Designing a minibinder against Cas2

Our target is the bacterial CRISPR-associated endoribonuclease Cas2.

Here is its sequence: MSTRGWYLVAYDVRDDARLRRTAKLLEGYGERVQYSVFRCHLSTREEEKLRWDLTRLLVKEDGWLIVPVCESCIKRLRKRDTRAAWPEDPPGHVII

And here is the 63-residue minibinder we start from: GEEEEEELEELRREAEEYNEEFLEEIVEMIRHQYGNEEEAEKYIRQFVKILKRQFERFLKRLN

Predicted complex (target, then binder):
């Protein structure tokens, strides 16, 4: 039986190409809720794979964090669709 | 024009208010979820640092 939990994933990536690749990676795991922040509903196996993927993708100068969060708290976190909230994707375009 | 400059300034102000509200929500979430204050404060410091750095880069890209 697979137990899934909610996670907030945040990152500070210093290279623009790695930043875009990180965002694309996380789109496979969850949903963006803010600039460089995703919420992900993951099994233990998926969470372990995400950590491994981030470790491989990012370098020492980058930062990232995966925080387990409760379901009720994560559901209150609204996805903002203002142009201020999602400018890093697609590549180079800031305003949607 | 003049309208574009006012719109950009309002966008910047809205982004700052949004970021502050989002940070407060995350801080409250972490504090409620983790009983160990040291663990909660560790996550909070890391998250705030990450978000503030990324937000500064976002603001630079608006210009």
């Amino acid at each position: 039986m697979s137990t899934r939990g909610w996670y907030l994933v945040a990152y500070d990536v210093r290279d623009d190409a790695r930043l875009r690749r990180t965002a694309k990676l996380l789109e496979g795991y969850g949903e963006r809720v803010q600039y460089s922040v995703f919420r992900c509903h993951l099994s233990t196996r998926e969470e372990e794979k995400l950590r491994w993927d981030l470790t491989r993708l990012l370098v020492k100068e980058d930062g990232w964090l995966i925080v387990p969060v409760c379901e009720s708290c994560i559901k209150r976190l609204r996805k903002r669709d203002t142009r201020a909230a999602w400018p890093e994707d697609p590549p180079g375009h800031v305003i949607i | 024009g003049e309208e574009e400059e006012e719109e950009l300034e309002e966008l910047r102000r809205e982004a700052e208010e949004y970021n502050e509200e989002f940070l407060e929500e995350i801080v409250e979430m972490i504090r409620h979820q983790y009983g160990n204050e040291e663990e909660a404060e560790k996550y909070i410091r890391q998250f705030v640092k990450i978000l503030k750095r990324q937000f500064e880069r976002f603001l630079k890209r608006l210009n």

Every structure and every effect on binding here is a computational prediction, and none is measured.

We begin with Y34G/R61K, which seems not to matter for predicted binding. In the binder's loop, glycine gives up the hydrogen bond from Y34 to the backbone of the target's P68. On the second helix, R61 has a salt bridge to the target's D16, while lysine rests against P91 instead. Neither polar link appears essential at this stage. The starting design remains our parent sequence, the one each new swap is made on.

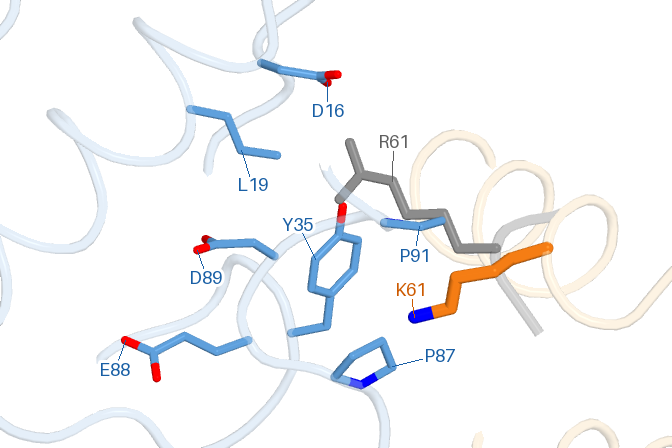
R61K near the target's D16 and P91, with the old side chain gray, the new one orange and target residues blue. In every panel, a dashed line is a polar contact in that particular model; the text follows the consensus of the predictions, so the two can differ.

The E21K/E25P variant looks like a worse binder than the parent sequence in the prediction. On the first helix, E21 pairs with the target's R80, and E25 lies against its L77. The variant cannot be placed reliably, so we have no new contacts to read. Lysine may repel the arginine and proline may disrupt the helix, but we cannot separate the two. We keep neither.

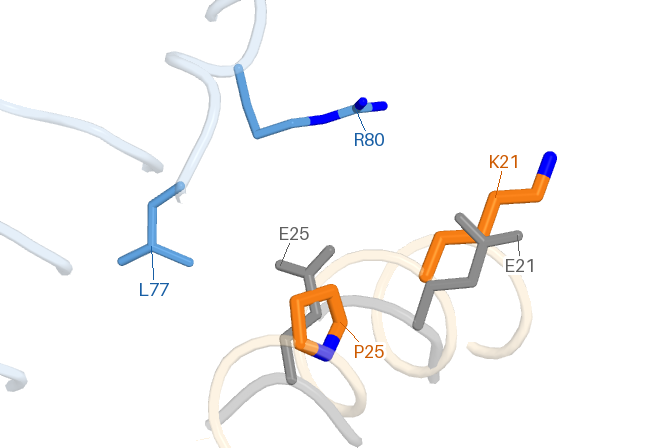
E21K and E25P with the target's L77 and R80.

Y18R/M29R is expected to bind less tightly than the parent sequence. The binder's Y18 hydrogen-bonds to the backbone of the target's V33 and lies against Q34 and R80, whereas arginine only grazes the surface. At binder position 29, methionine meets the target's V69, C73 and L77; arginine loses V69 and comes close to R76. Lost packing and charge repulsion are both plausible costs, and the pair is dropped.

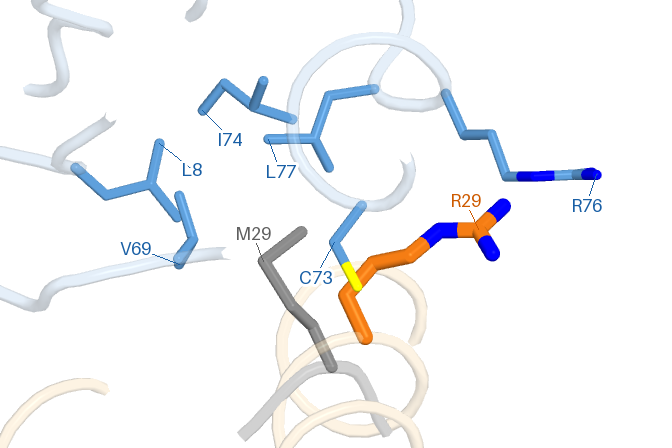
M29R among the target's V69, C73, R76 and L77.

It seems from the prediction that A15I/Y34F binds about as strongly as the parent sequence. Isoleucine on the first helix reaches the target's W86, where alanine has no lasting contact. In the loop, phenylalanine lacks the hydroxyl that bonds to the target's P68, and leans on V67 and P68 instead. The extra packing brings no evident net gain, so the parent sequence stays.

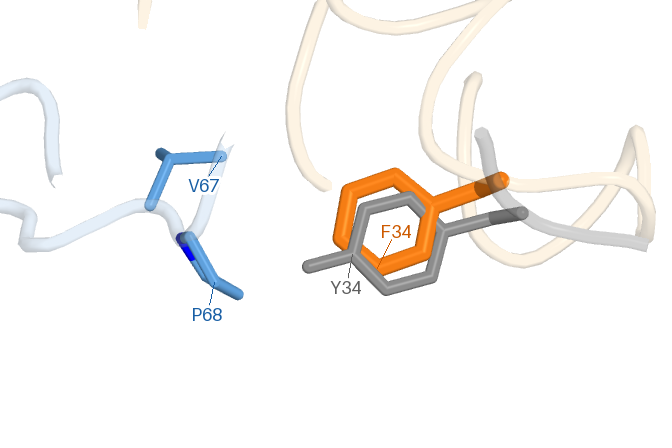
Y34F beside the target's V67 and P68.

Q33S/R57Y is worth a look, because it improves predicted binding. At the end of the first helix, serine keeps glutamine's contact with the target's V69 and its bond to the C70 backbone, losing the one to P68. On the second helix, tyrosine still lies along the target's R14, but hydrogen-bonds to D16 where arginine forms a salt bridge. Removing a positive charge beside R14 may help, though either swap could be responsible. Both go forward.

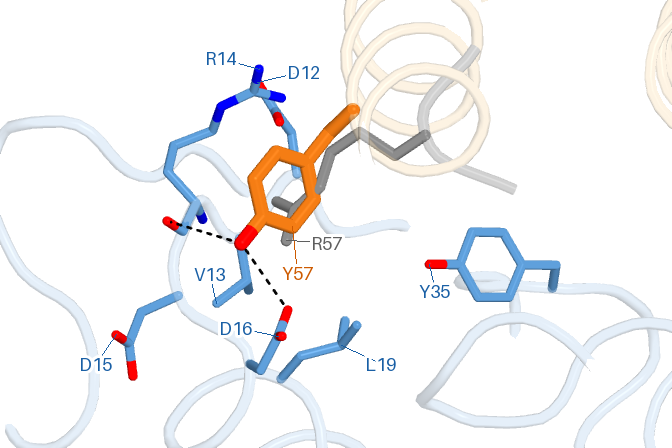
R57Y with the target's V13, R14 and D16.

Next is Y18D/I26V, which seems to help predicted binding. On the first helix, aspartate exchanges tyrosine's packing against the target's Q34 and W86 for a salt bridge to R80. Valine keeps the target's L8 but no longer reaches L77. An acid plausibly suits the neighborhood of R80, which also fits the earlier result with arginine at binder position 18, although neither round isolates that position. This pair joins the parent sequence.

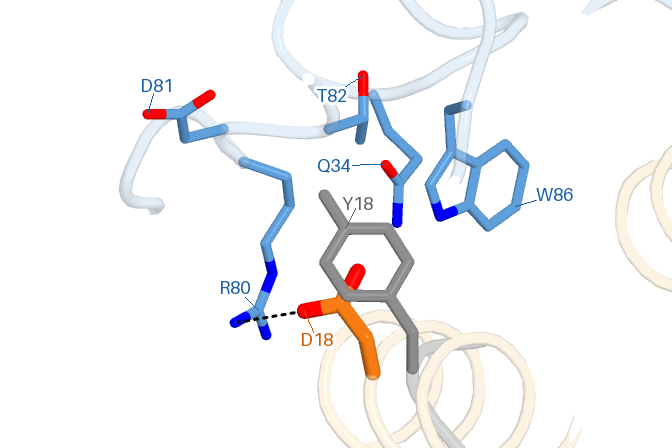
Y18D near the target's Q34, R80 and W86.

As modelled, the L11G/F22W variant looks like a worse binder than the parent sequence. Tryptophan keeps all of phenylalanine's neighbors, including the target's Q34, V37 and L77, and adds a bond to the R78 backbone. Glycine loses only a glancing contact with the target's A84. Elsewhere, however, the binder's V26 and I30 lose packing. Perhaps the larger ring lifts the first helix, or glycine loosens it. We leave both behind.

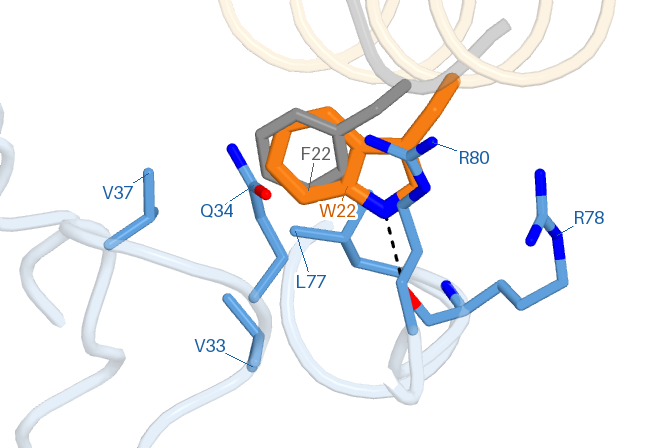
F22W among the target's Q34, V37, L77 and R78.

E28L/F58Q is predicted to bind about as well as the parent sequence. Binder position 28, on the first helix, has no regular partner before or after. On the second helix, F58 sits against the target's Y35 and W86, while glutamine just brushes L19 and W86. The contacts do not explain why losing this aromatic packing costs so little. The parent sequence is unchanged.

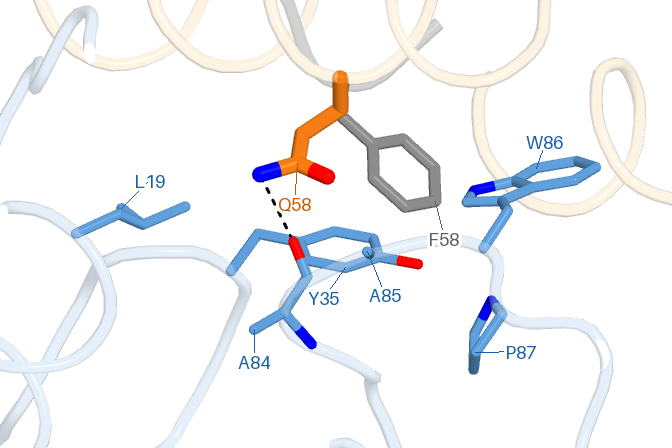
F58Q near the target's L19, Y35 and W86.

It seems that F22L/F47W binds about as strongly as the parent sequence in the prediction. Leucine holds on to the target's Q34, V37 and L77, and lets go of V33 and R80. On the second helix, tryptophan covers the target's A10, V37 and L65 as phenylalanine does, and adds L8. Both sites appear to accept a different hydrophobic shape, but we adopt neither swap.

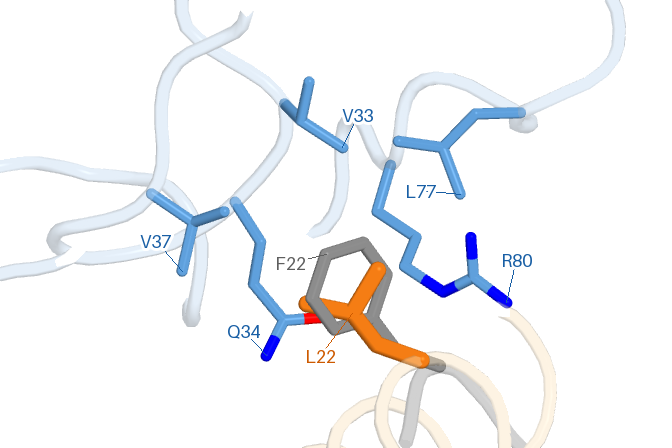
F22L with the target's Q34, V37 and L77.

F22M/F47I deserves a look, because it doesn't move predicted binding. Methionine retains only the target's Q34 and V37, while isoleucine keeps A10 and L65 and trades V37 for L8. Binder position 47 has now tolerated both a larger and a smaller side chain, which suggests that hydrophobic character matters more there than exact size. We stay with the parent sequence.

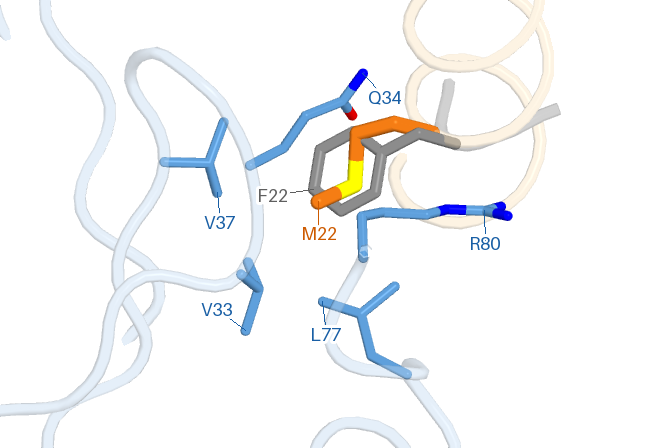
F22M beside the target's Q34 and V37.

Now take F47Q/I50F, which seems to hurt predicted binding badly. Glutamine loses the target's A10 and V37, keeping only L65. A turn along the second helix, phenylalanine retains isoleucine's contacts with the target's A10, Y11, W64 and L65 and extends to D12 and G63. A polar amide probably suits these hydrophobic strands poorly, and the new ring may crowd them. Both swaps are discarded.

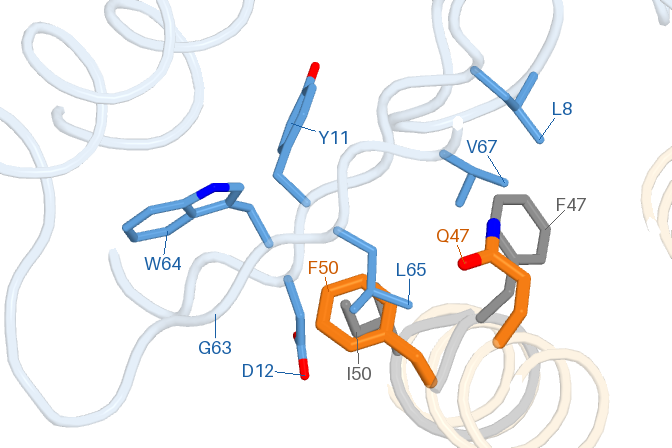
F47Q and I50F near the target's Y11, D12, W64 and L65.

In the prediction, Y34D/F58M looks like neither a better nor a worse binder than the parent sequence. Aspartate in the loop gives up tyrosine's packing and hydrogen bond with the target's P68. Methionine takes over phenylalanine's place against the target's Y35 and W86. Once again the loop tyrosine appears dispensable, and binder position 58 seems not to need a ring. Nothing is carried forward.

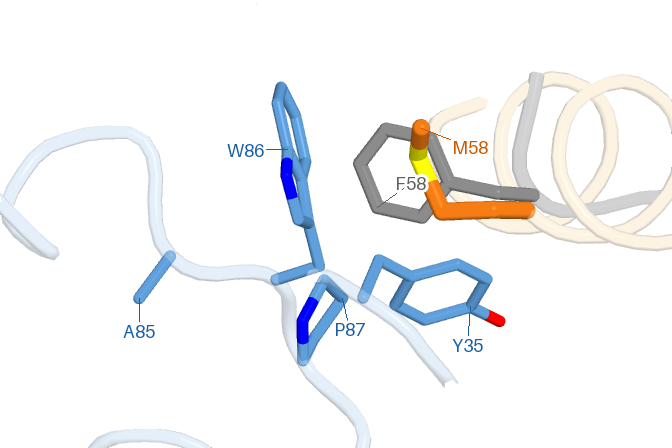
F58M with the target's Y35 and W86.

The F22I/M29L variant is expected to bind more tightly than the parent sequence. Of phenylalanine's partners, isoleucine keeps only the target's Q34. Leucine meets the same target residues as methionine: L8, V69, C73, I74 and L77. The gains lie elsewhere, with the binder's L11 reaching the target's P87 and the binder's D18 bonding to the target's W86. The first helix may be settling differently, since the local contacts alone do not explain the result. We keep both swaps.

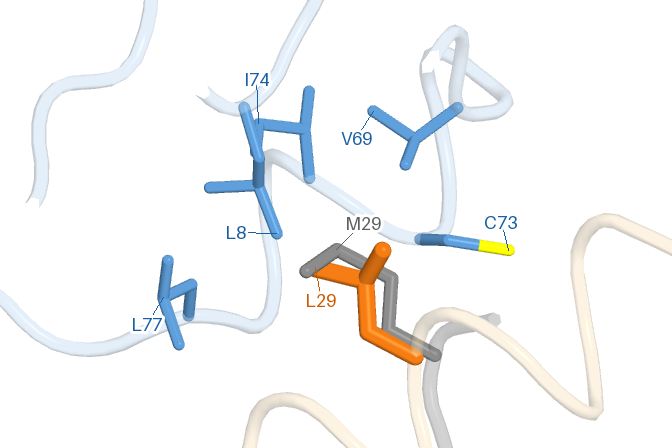
M29L among the target's L8, V69, C73, I74 and L77.

It seems from the prediction that A15L/Q54R binds far less strongly than the parent sequence. Leucine, like alanine, touches the target's W86. On the second helix, Q54 fits against the target's D12, Y35 and S36 and bonds to the V13 backbone. Arginine adds a salt bridge to D12 and a bond to Y35, but loses S36 and brings its charge near R14. Repulsion, or extra bulk at either position, may outweigh the new bonds. Neither swap is kept.

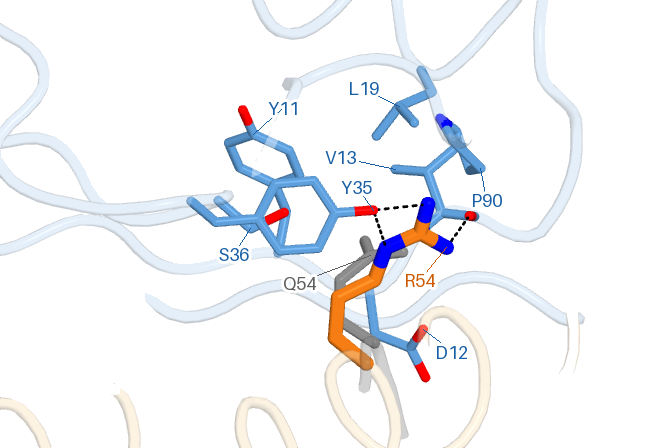
Q54R near the target's D12, V13, Y35 and S36.

Q46E/Y57D is worth a look, because it greatly impairs predicted binding. Both swaps are on the second helix. Glutamate keeps glutamine's contact with the target's L65. Aspartate gains a salt bridge to the target's R14, but loses tyrosine's hydrogen bonds to D16 and the R14 backbone. Nearby target acids may disfavor another negative charge, and a charge beside L65 could also be costly. The parent sequence stands.

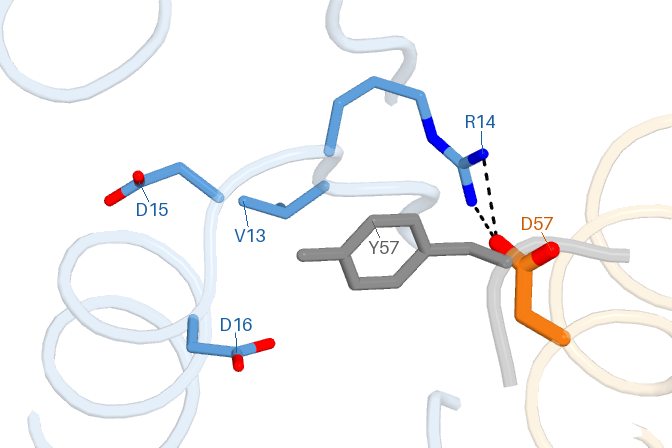
Y57D with the target's R14, D15 and D16.

We turn to I30F/H32N, which seems to help predicted binding. Late in the first helix, isoleucine touches the target's V67, while phenylalanine spans L8, V67 and V69. Asparagine, like the histidine before it, only skims the target's C73 and R76. Fuller coverage of the hydrophobic patch is a reasonable explanation, though the swaps are not tested apart. The binder's N19 also gains a bond to the target's Q34. This becomes the parent sequence.

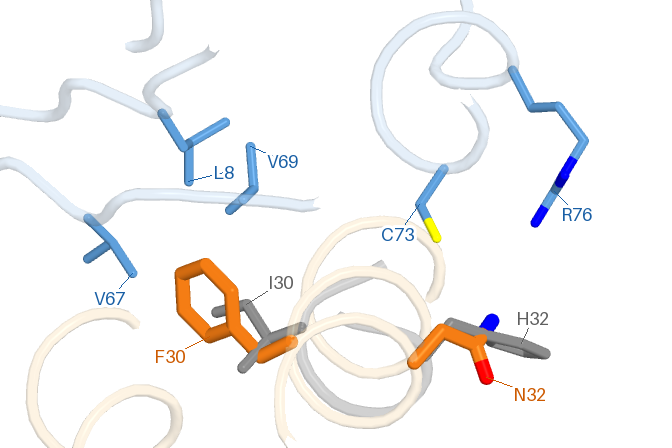
I30F and H32N with the target's L8, V67, V69, C73 and R76.

As modelled, E25Y/R61Y looks like a much worse binder than the parent sequence. By now the binder's E25 forms salt bridges with the target's R78 and R80, and its R61 pairs with the target's D16 while bonding to Y35 and the E88 backbone. The tyrosines offer hydrogen bonds to R80 and D16, but no charge. Losing salt bridges on both helices may explain the drop, although R61K earlier gave up D16 without evident harm. We drop both.

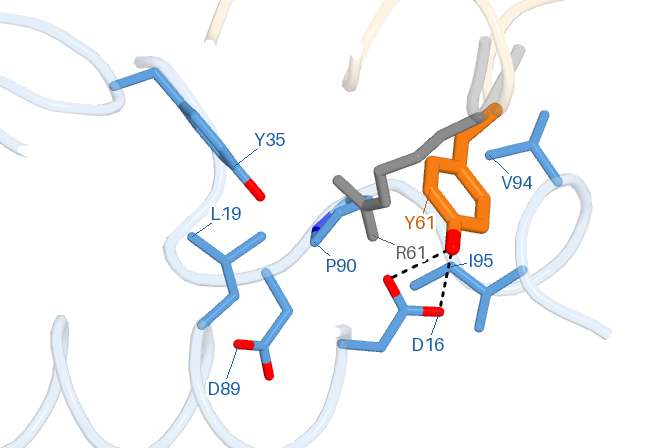
R61Y near the target's D16 and Y35.

F47H/Y57Q is predicted to bind far less tightly than the parent sequence. The binder's F47 covers the target's L8, A10 and V37, and its Y57 lies along the target's R14 and D15, bonding to D16. No trustworthy arrangement emerges for the variant, so its contacts are unknown. Histidine may be too polar for that patch, echoing glutamine there, and losing the tyrosine may add to the cost. Neither goes forward.

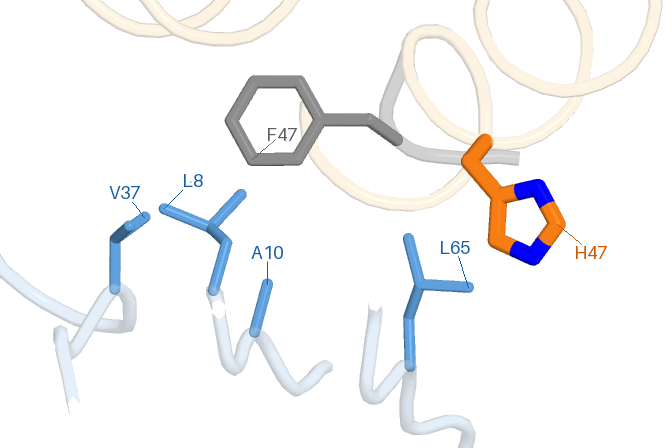
F47H, with the variant laid onto the parent sequence's pose, near the target's L8, A10, V37 and L65.

It seems that E25Q/Y34W binds less strongly than the parent sequence in the prediction. Glutamine preserves the contact with the target's L77 and the bond to the R78 backbone, but loses the salt bridges to R78 and R80. In the loop, tryptophan keeps tyrosine's links to the target's V67 and P68. The missing charge is the likelier cause, though we cannot rule out tryptophan's bulk. We keep the parent sequence.

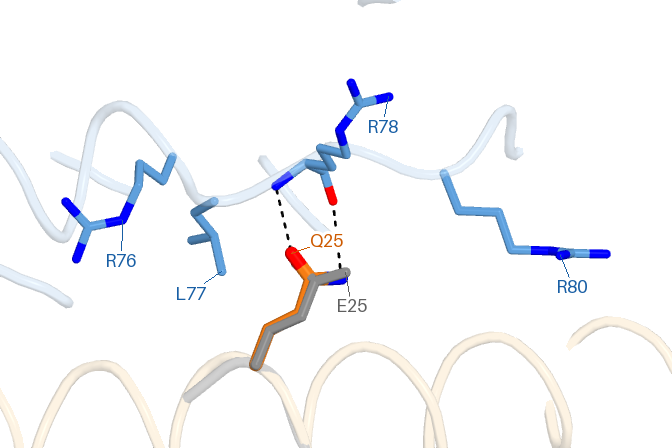
E25Q with the target's L77, R78 and R80.

The best design overall therefore carries Y18D/F22I/I26V/M29L/I30F/H32N/Q33S/R57Y. It is predicted to bind far better than the starting design, with a confidently modelled interface.

Here is its sequence: GEEEEEELEELRREAEEDNEEILEEVVELFRNSYGNEEEAEKYIRQFVKILKRQFEYFLKRLN

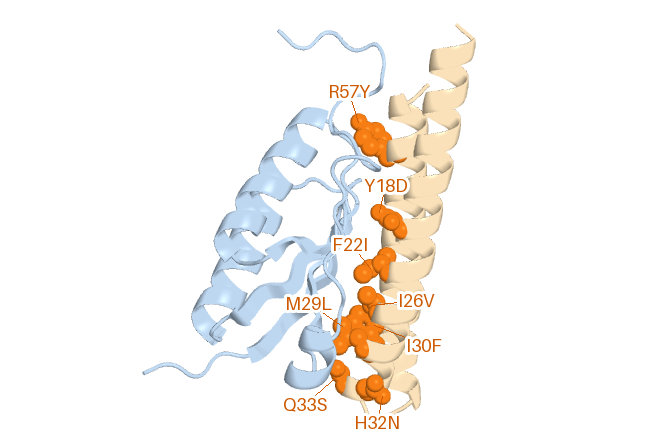
The whole final complex, with the target pale blue, the binder pale orange and side chains that differ from the start as orange spheres.

So what does Cas2 want from a binder? Our swaps come in pairs, so each preference is an inference. The predictions favor a hydrophobic core, with the binder's V26, L29, F30, F47 and I50 covering the target's L8, A10, V37, L65, V67 and V69. Binder position 47 accepts several hydrophobic shapes, and a medium-sized hydrophobic residue suffices at 22.

Around that core, they favor first-helix acids, particularly E25, facing the target's R78 and R80. On the second helix, they favor glutamine at 54 and tyrosine at 57 along the target's stretch from D12 to D16, with a basic residue at 61. Binder positions 34 and 58 are fairly forgiving. The predictions argue against polar residues at binder position 47, arginine at 18, 29 or 54, an acid at 57, and proline or glycine within the first helix. They also caution us against trusting a new salt bridge without looking at the charges around it.